Q: How does an antibody grip a helical surface where hydrophobic side chains lie among charges of both signs? The target is a bacterial four helix bundle protein.

Its sequence: MQDFTRLVIWQRSHLLTLNIYRISKKFPKVESMALTYQIGKAAYSIPTNIAGGCERKTTPQLKSFLNIAAGSAAELHYQLILFKDLLYLPRAISEELIQEILEIKK

The starting antibody Fv: VH: QITLKESGPTLVKPTQTLTLTCTFSGFSLDTWFVSISWIRQPPGKALEWLALIDRNDQKHNNPSLKSRLTVTKDTSKNQVVLTMTNMDPVDTATYYCARMDLTIDDFYWGQGTLVTVSS VL: DIQMTQSPSSLSTSVGDRVTITCRASQGIQIFLAWYQQKPGKAPKLLIYEASSLKSGVASRFSGSGSGTDFTFTISSLQPEDVATYFCQQNSEPLLTFGQGTKLEIK

Predicted complex (target, then binder):
Amino acid sequence: MQDFTRLVIWQRSHLLTLNIYRISKKFPKVESMALTYQIGKAAYSIPTNIAGGCERKTTPQLKSFLNIAAGSAAELHYQLILFKDLLYLPRAISEELIQEILEIKK
Amino acid sequence: QITLKESGPTLVKPTQTLTLTCTFSGFSLDTWFVSISWIRQPPGKALEWLALIDRNDQKHNNPSLKSRLTVTKDTSKNQVVLTMTNMDPVDTATYYCARMDLTIDDFYWGQGTLVTVSS
Amino acid sequence: DIQMTQSPSSLSTSVGDRVTITCRASQGIQIFLAWYQQKPGKAPKLLIYEASSLKSGVASRFSGSGSGTDFTFTISSLQPEDVATYFCQQNSEPLLTFGQGTKLEIK
């Protein structure tokens, strides 16, 4: 019903997901396959559940999808803190990603 | 294609304020992981990073130049402006603006502009 | 602020020789180091990023290695067109810093 592509929160989370996939190619190869999959899935889940919620006709169904999106945002936020502390990315990249997930959670 | 061009005065007298404008095309400062840096090179000497501004308006200035530097952006005009106060002959250099990709895959330099500080 | 110390400051050697330049960071920067070539009157040209990754279009005689604080740049067989100044640059922290450069000449 509602066009989720016009929602600012979907647009931001979609762009965040694209950038997570872009930088995941830079992780240290030895550890990166499982971590890359996990962070990609957490990032992808946010806009996916926003879109799914927009197709629901009832408020409880919409809220259920948004709760899943919020949980995925919290998971991604932790994973970004972890990667910053592990020094897998330049600090400025980690901080830009964390800043954006904080804005999306608001 | 990505381009950057420095513009401003090529001759400045000691104690004056230098203002340089970087006009760029082929990208926006809203692009993730991208920043504009100002870098200078005195004749025959090493490159010196001056200042950086990113998409979140986060700014970093070279601490050895203290408060002499101001960097601002105008995203709608695709411009970044460097202001440097109290110029001295030792500040004679070629000044570059550069698109710095924080993922280090894309480094794009302007041509540079020579700024001479003399009376 | 991360200081980059580059060695030697100048080097004169023969065509075909192996050239080695080193760069040391004052604190750990993982692999976030680039190597540039600069010829007189020109803007710098990126050769190597992320310590060891060769930029597209750059000759295979150029290579880089290292991580943490100690980094090495190598030209396997010096060519006449390689006469230039070479310098490292760290990209780990927002205050980007450059090595002081190594001027490479041919005897």

A: It has to cover the oily patches without burying a charge that has no partner. All structures here, and all verdicts on whether binding rises, falls or holds, are computed rather than measured. Numbering runs sequentially along each chain, following no antibody scheme. Antibody residues are marked heavy or light, and unmarked ones are the target's. Each candidate is made from, and compared with, the best design so far, called the baseline.

Q: What happens with heavy p.Phe33Met and p.Asp101Phe?

A: Predicted binding is weaker. In CDR-H1, heavy Phe33 rests against target Asn19, Ile23, Ile93, Glu96 and Leu97, and its backbone hydrogen-bonds to Glu96. Heavy Asp101 only grazes Arg22. Flexible methionine may fill this largely hydrophobic patch less well than a ring, but the candidate cannot be placed reliably, so its contacts are unknown.

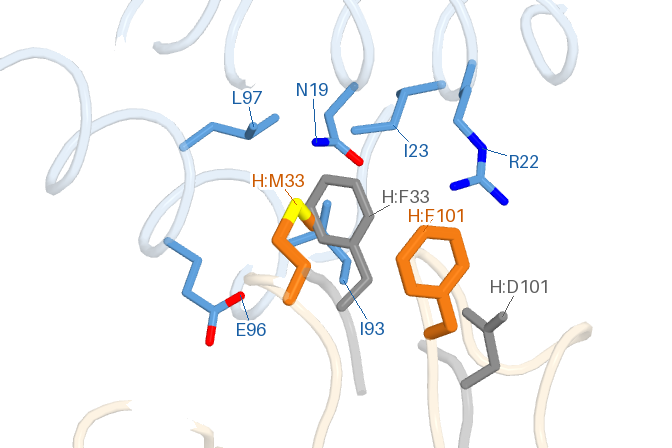
Heavy p.Phe33Met and p.Asp101Phe near target Arg22, Ile23 and Ile93, with old side chains gray, new ones orange and target residues blue. Only one of the repeated predictions is pictured each time, with dashes for its possible hydrogen bonds; the text follows the consensus of the predictions, so the two can differ.

Q: And heavy p.Trp32Thr, p.Phe33Glu and p.Arg55Ile?

A: This is a poorer predicted binder, with no dependable pose. Heavy Trp32 normally covers Leu15, Leu16, Asn19, Glu96, Leu97 and Glu100, while heavy Arg55 forms a salt bridge with Glu96. The mutations remove both rings and that positive charge, and probably put an acid beside Glu96.

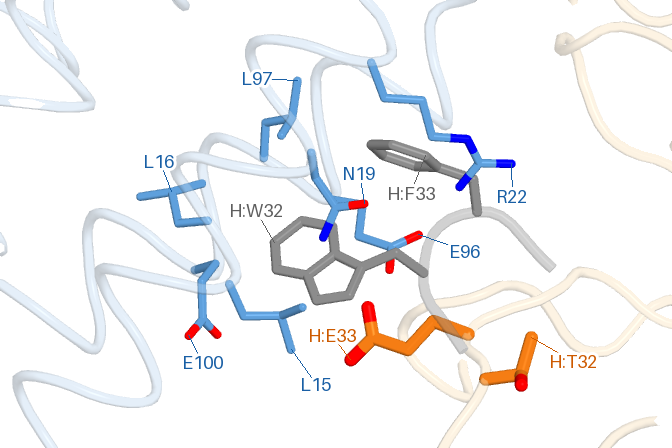
Heavy p.Phe33Glu and p.Trp32Thr, overlaid on the baseline pose, with target Leu15, Asn19 and Glu96.

Q: What about heavy p.Phe33Ile and p.Leu102Ile with light p.Phe32Ile?

A: The modelled interface deteriorates. In the baseline, heavy Leu102 meets Ala92 and Ile93, and light Phe32 lies against the target loop at Leu89 and Pro90. The new arrangement is uncertain, but the result suggests that shape matters as well as hydrophobicity.

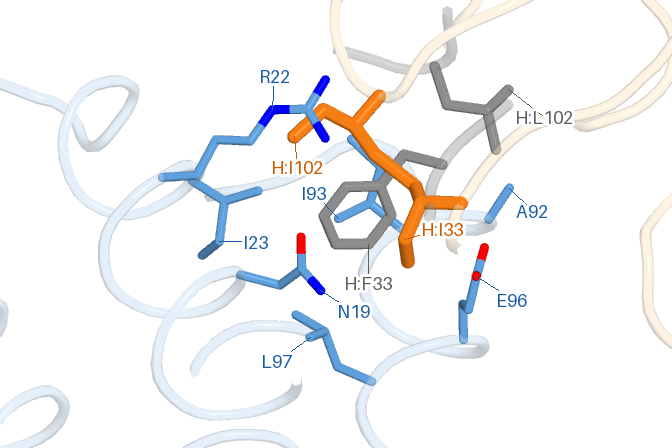
Heavy p.Phe33Ile and p.Leu102Ile, overlaid on the baseline pose, with target Ile23, Ala92 and Ile93.

Q: How do heavy p.Trp32Asn, p.Phe33Arg and p.Arg55Lys fare?

A: They weaken predicted binding and leave the pose unresolved. Lysine keeps the charge that pairs with Glu96, but asparagine and arginine seem poor substitutes for the rings against Leu97 and its hydrophobic neighbours.

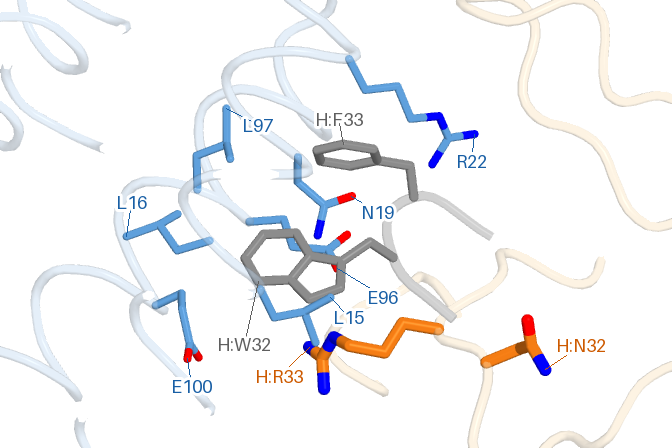
Heavy p.Phe33Arg and p.Trp32Asn, overlaid on the baseline pose, with target Leu16, Glu96 and Leu97.

Q: What of heavy p.Phe33Ile with light p.Phe32Met?

A: The pair makes a poorer predicted binder. One ring is taken from the target's helices and another from its loop at Pro90. Losing those flat faces may loosen the packing, though there is no trustworthy structure to show it.

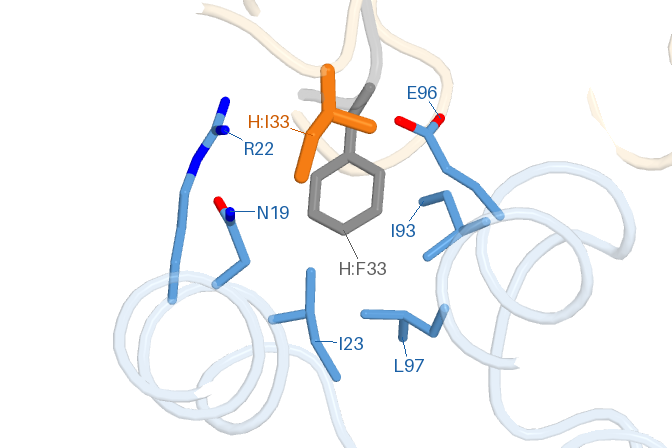
Heavy p.Phe33Ile, overlaid on the baseline pose, with target Ile23, Ile93 and Leu97.

Q: And heavy p.Phe33Tyr with p.Arg55Tyr?

A: Predicted binding is weaker, and the placement is uncertain. Heavy position 33 stays aromatic, but tyrosine at heavy 55 cannot form the salt bridge to Glu96. That loss, the hydroxyl added to the phenyl ring, or both could be responsible.

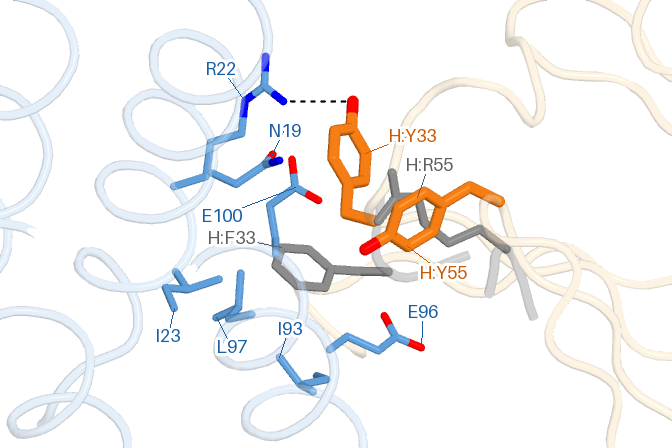
Heavy p.Phe33Tyr and p.Arg55Tyr with target Asn19, Glu96 and Glu100.

Q: What follows from heavy p.Trp32Arg and p.Thr103Leu with light p.Glu93Trp?

A: The modelled interface deteriorates, with no clear pose. The broad ring of heavy Trp32 goes, as does the charge with which light Glu93 pairs with Arg91. Heavy Thr103 only brushes Arg22, Lys26 and Ile93, and the effect of replacing it cannot be separated from the rest.

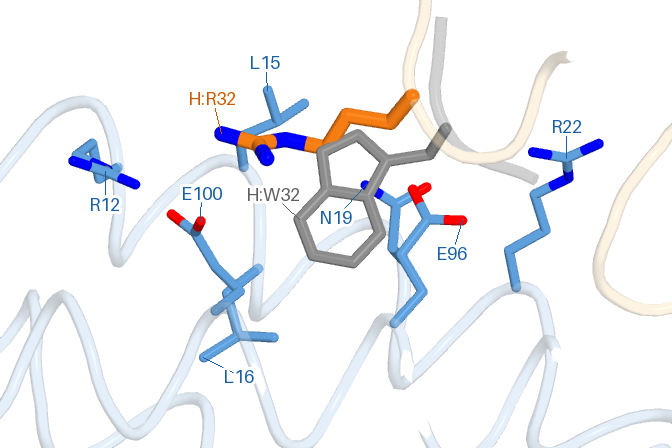
Heavy p.Trp32Arg, overlaid on the baseline pose, with target Leu15, Leu16 and Glu100.

Q: What about heavy p.Thr103Leu and p.Ile104Glu with light p.Gln30Asn?

A: This is a far better predicted binder and becomes the baseline. In CDR-H3, heavy Leu103 nestles against Arg22, Ile23, Lys25 and Lys26. Its backbone hydrogen-bonds to Lys26, as does that of heavy Leu102, which leaves Ala92. Heavy Glu104 forms salt bridges with Arg22 and Lys25, where isoleucine had no lasting contact. Light Asn30 trades packing against Leu87 for a hydrogen bond to its backbone.

Arginine and lysine have oily stems and charged tips, so leucine beside glutamate plausibly suits both features. The credit, however, belongs to the three mutations together.

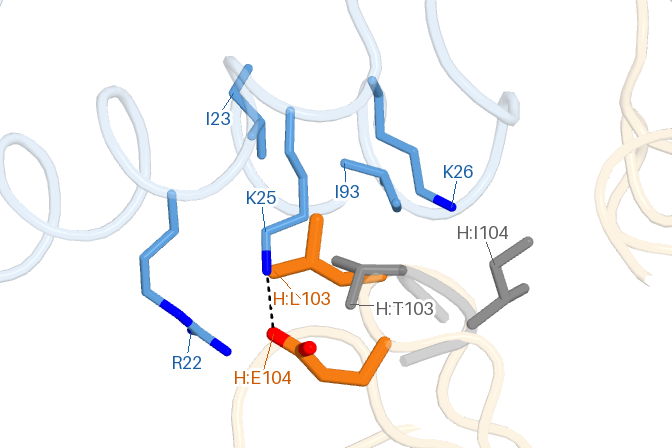
Heavy p.Thr103Leu and p.Ile104Glu with target Arg22, Lys25 and Lys26.

Q: How about heavy p.Phe33Lys and p.Gln58His with light p.Ser92Leu?

A: Predicted binding is much weaker, and no reliable pose emerges. In the baseline, heavy Gln58 hardly reaches Gln99, and light Ser92 bonds backbone to backbone with Arg91. The likeliest cost is a charge replacing heavy Phe33 among Ile23, Ile93 and Leu97.

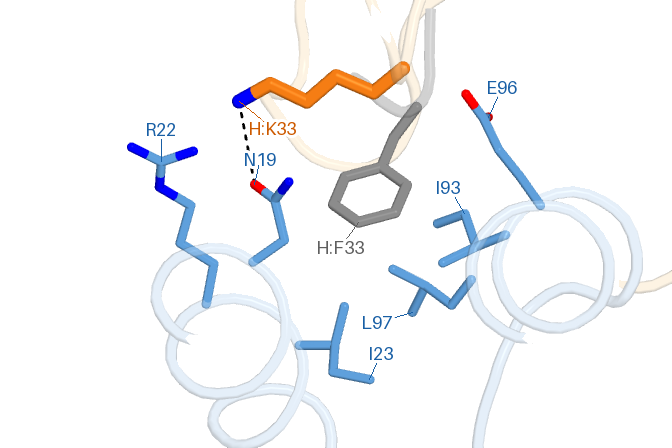
Heavy p.Phe33Lys with target Ile23, Ile93 and Leu97.

Q: And heavy p.Trp32Asn with light p.Ser92Trp?

A: The modelled interface deteriorates sharply. Asparagine is probably too small to span Leu15 to Glu100 as heavy Trp32 does, and the new tryptophan might crowd the loop at Arg91. With the pose in doubt, both are inferences.

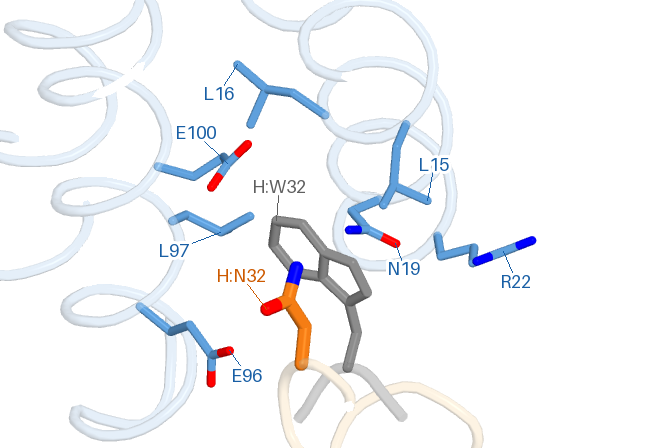
Heavy p.Trp32Asn with target Leu15, Leu97 and Glu100.

Q: What do heavy p.Phe33Tyr and light p.Asn91Asp and p.Pro94Ala do?

A: They give a poorer predicted binder. Heavy Tyr33 keeps most of the old packing and adds a hydrogen bond to the backbone of Asn19, while heavy Trp32 picks up Leu16. Light Asp91 skims Pro90, as asparagine does, but light Ala94 loses proline's contact with Arg91. That loss, or the cost of burying polar groups, may outweigh the gains.

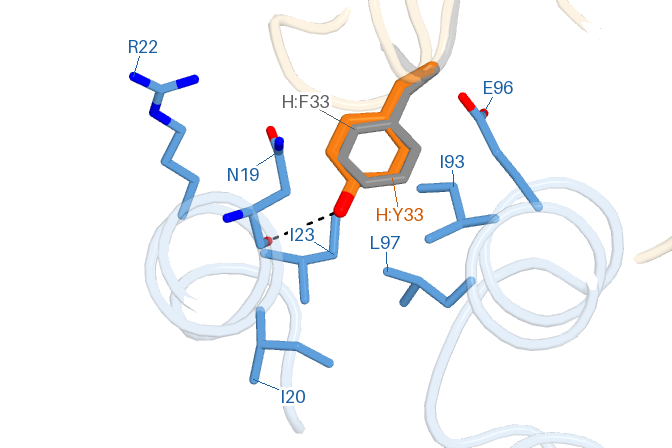
Heavy p.Phe33Tyr with target Asn19, Ile23 and Leu97.

Q: What about heavy p.Leu103Tyr with light p.Asn30Leu and p.Ser92Asp?

A: Predicted binding is far weaker. Heavy Tyr103 hydrogen-bonds to the backbone of Arg22 but leaves Lys25, and light Leu30 touches Leu87 without the hydrogen bond. Heavy Leu102 loses its bond to Lys26, light Pro94 leaves Arg91, and light Phe32 exchanges Tyr88 for Leu87. Yet light Asp92 adds a salt bridge to Arg91 and further hydrogen bonds, so the contacts do not readily explain so large a drop.

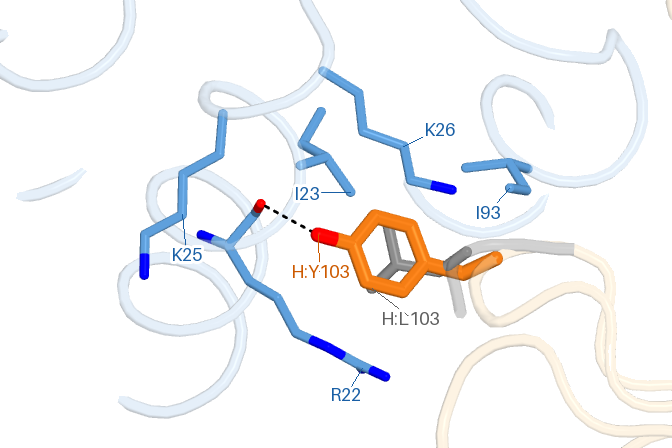
Heavy p.Leu103Tyr with target Arg22, Lys25 and Lys26.

Q: And heavy p.Trp32Leu, p.Phe33Arg and p.Leu103Asp?

A: This is a much poorer predicted binder, without a settled pose. Both CDR-H1 rings disappear, and charges replace the side chains that cover Ile23, which probably leaves the hydrophobic patch badly matched.

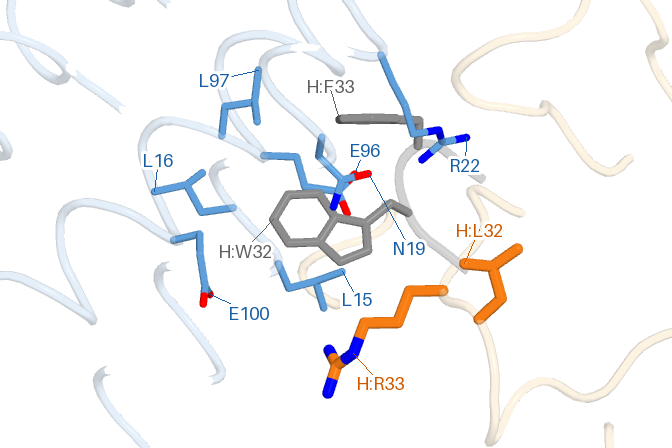
Heavy p.Phe33Arg and p.Trp32Leu, overlaid on the baseline pose, with target Asn19, Glu96 and Leu97.

Q: How do heavy p.Leu102Trp and p.Asp105Tyr fare with light p.Ser92Leu?

A: The modelled interface improves, and all three mutations enter the baseline. Heavy Trp102 covers Ala92 as well as Ile93, though without the backbone bond to Lys26. Light Leu92 keeps the backbone bond to Arg91 and adds packing against Leu87, and heavy Trp32 reaches Leu16. Heavy Tyr105 gives up a salt bridge with Lys26 and merely grazes Pro90. The bridges from heavy Glu104 to Arg22 and light Glu50 to Lys26 also go, so the added hydrophobic contact seems to outweigh the lost charge pairs.

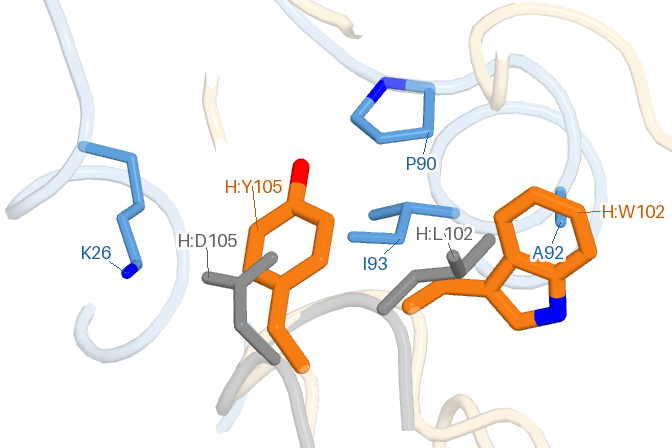
Heavy p.Leu102Trp and p.Asp105Tyr with target Lys26, Pro90, Ala92 and Ile93.

Q: What of heavy p.Tyr105Asp with light p.Leu95Glu?

A: Predicted binding is stronger, and both are kept. Heavy Asp105 swaps the faint touch on Pro90 for its earlier salt bridge with Lys26. Light Glu95 pairs with Arg91, where leucine made no stable contact. Heavy Trp102 gains a backbone bond to Lys26, and heavy Leu103 and Glu104 engage Lys25. Each new acid meets a positive charge, which probably explains the gain, though neither is tested alone.

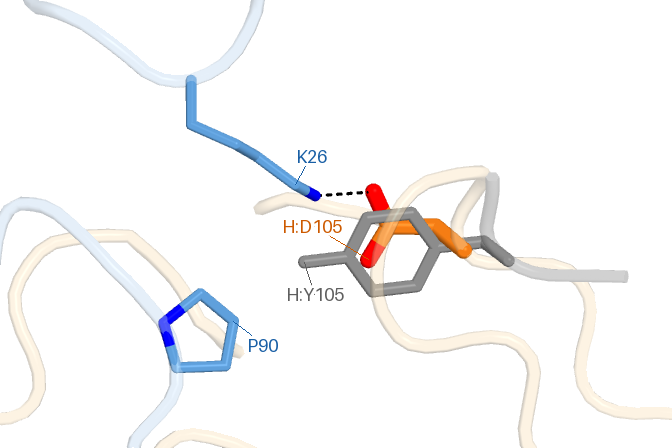
Heavy p.Tyr105Asp with target Lys26 and Pro90.

Q: Which design comes out best overall?

A: That last candidate, a far better predicted binder than the start. It carries heavy p.Leu102Trp, p.Thr103Leu and p.Ile104Glu, with light p.Gln30Asn, p.Ser92Leu and p.Leu95Glu.

Its sequence: VH: QITLKESGPTLVKPTQTLTLTCTFSGFSLDTWFVSISWIRQPPGKALEWLALIDRNDQKHNNPSLKSRLTVTKDTSKNQVVLTMTNMDPVDTATYYCARMDWLEDDFYWGQGTLVTVSS VL: DIQMTQSPSSLSTSVGDRVTITCRASQGINIFLAWYQQKPGKAPKLLIYEASSLKSGVASRFSGSGSGTDFTFTISSLQPEDVATYFCQQNLEPELTFGQGTKLEIK

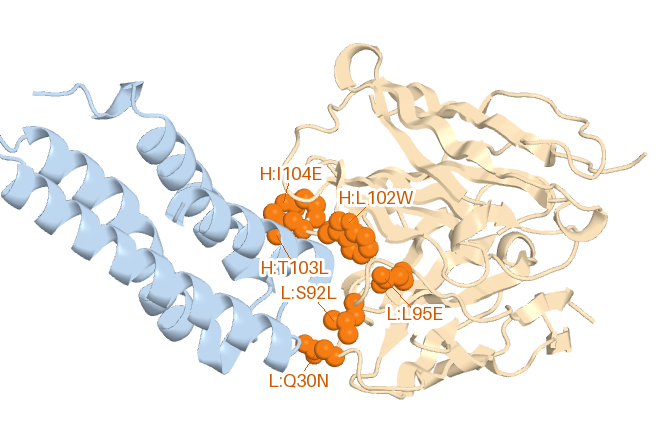
The whole final complex, target pale blue and binder pale orange, with side chains that differ from the start as orange spheres.

Q: What does this target want from a binder?

A: The predictions favor hydrophobic packing bordered by matched charges, although mutations come in groups, so individual roles are inferred. On the helices, that means tryptophan at heavy 32, phenylalanine at heavy 33, a large hydrophobic side chain at heavy 102 and leucine at heavy 103. Along the target loop, it means light Phe32, Leu92 and Pro94 for packing, with light Asn30 for a hydrogen bond.

They also favor acids at heavy 104, heavy 105 and light 50 facing Lys25 and Lys26, acids at light 93 and 95 facing Arg91, and heavy Arg55 facing Glu96. They disfavor replacing the CDR-H1 rings, since every candidate that does so is a poorer predicted binder, even with tyrosine. Charges aimed at the hydrophobic patch look best avoided, as do polar bonds gained at the expense of existing packing.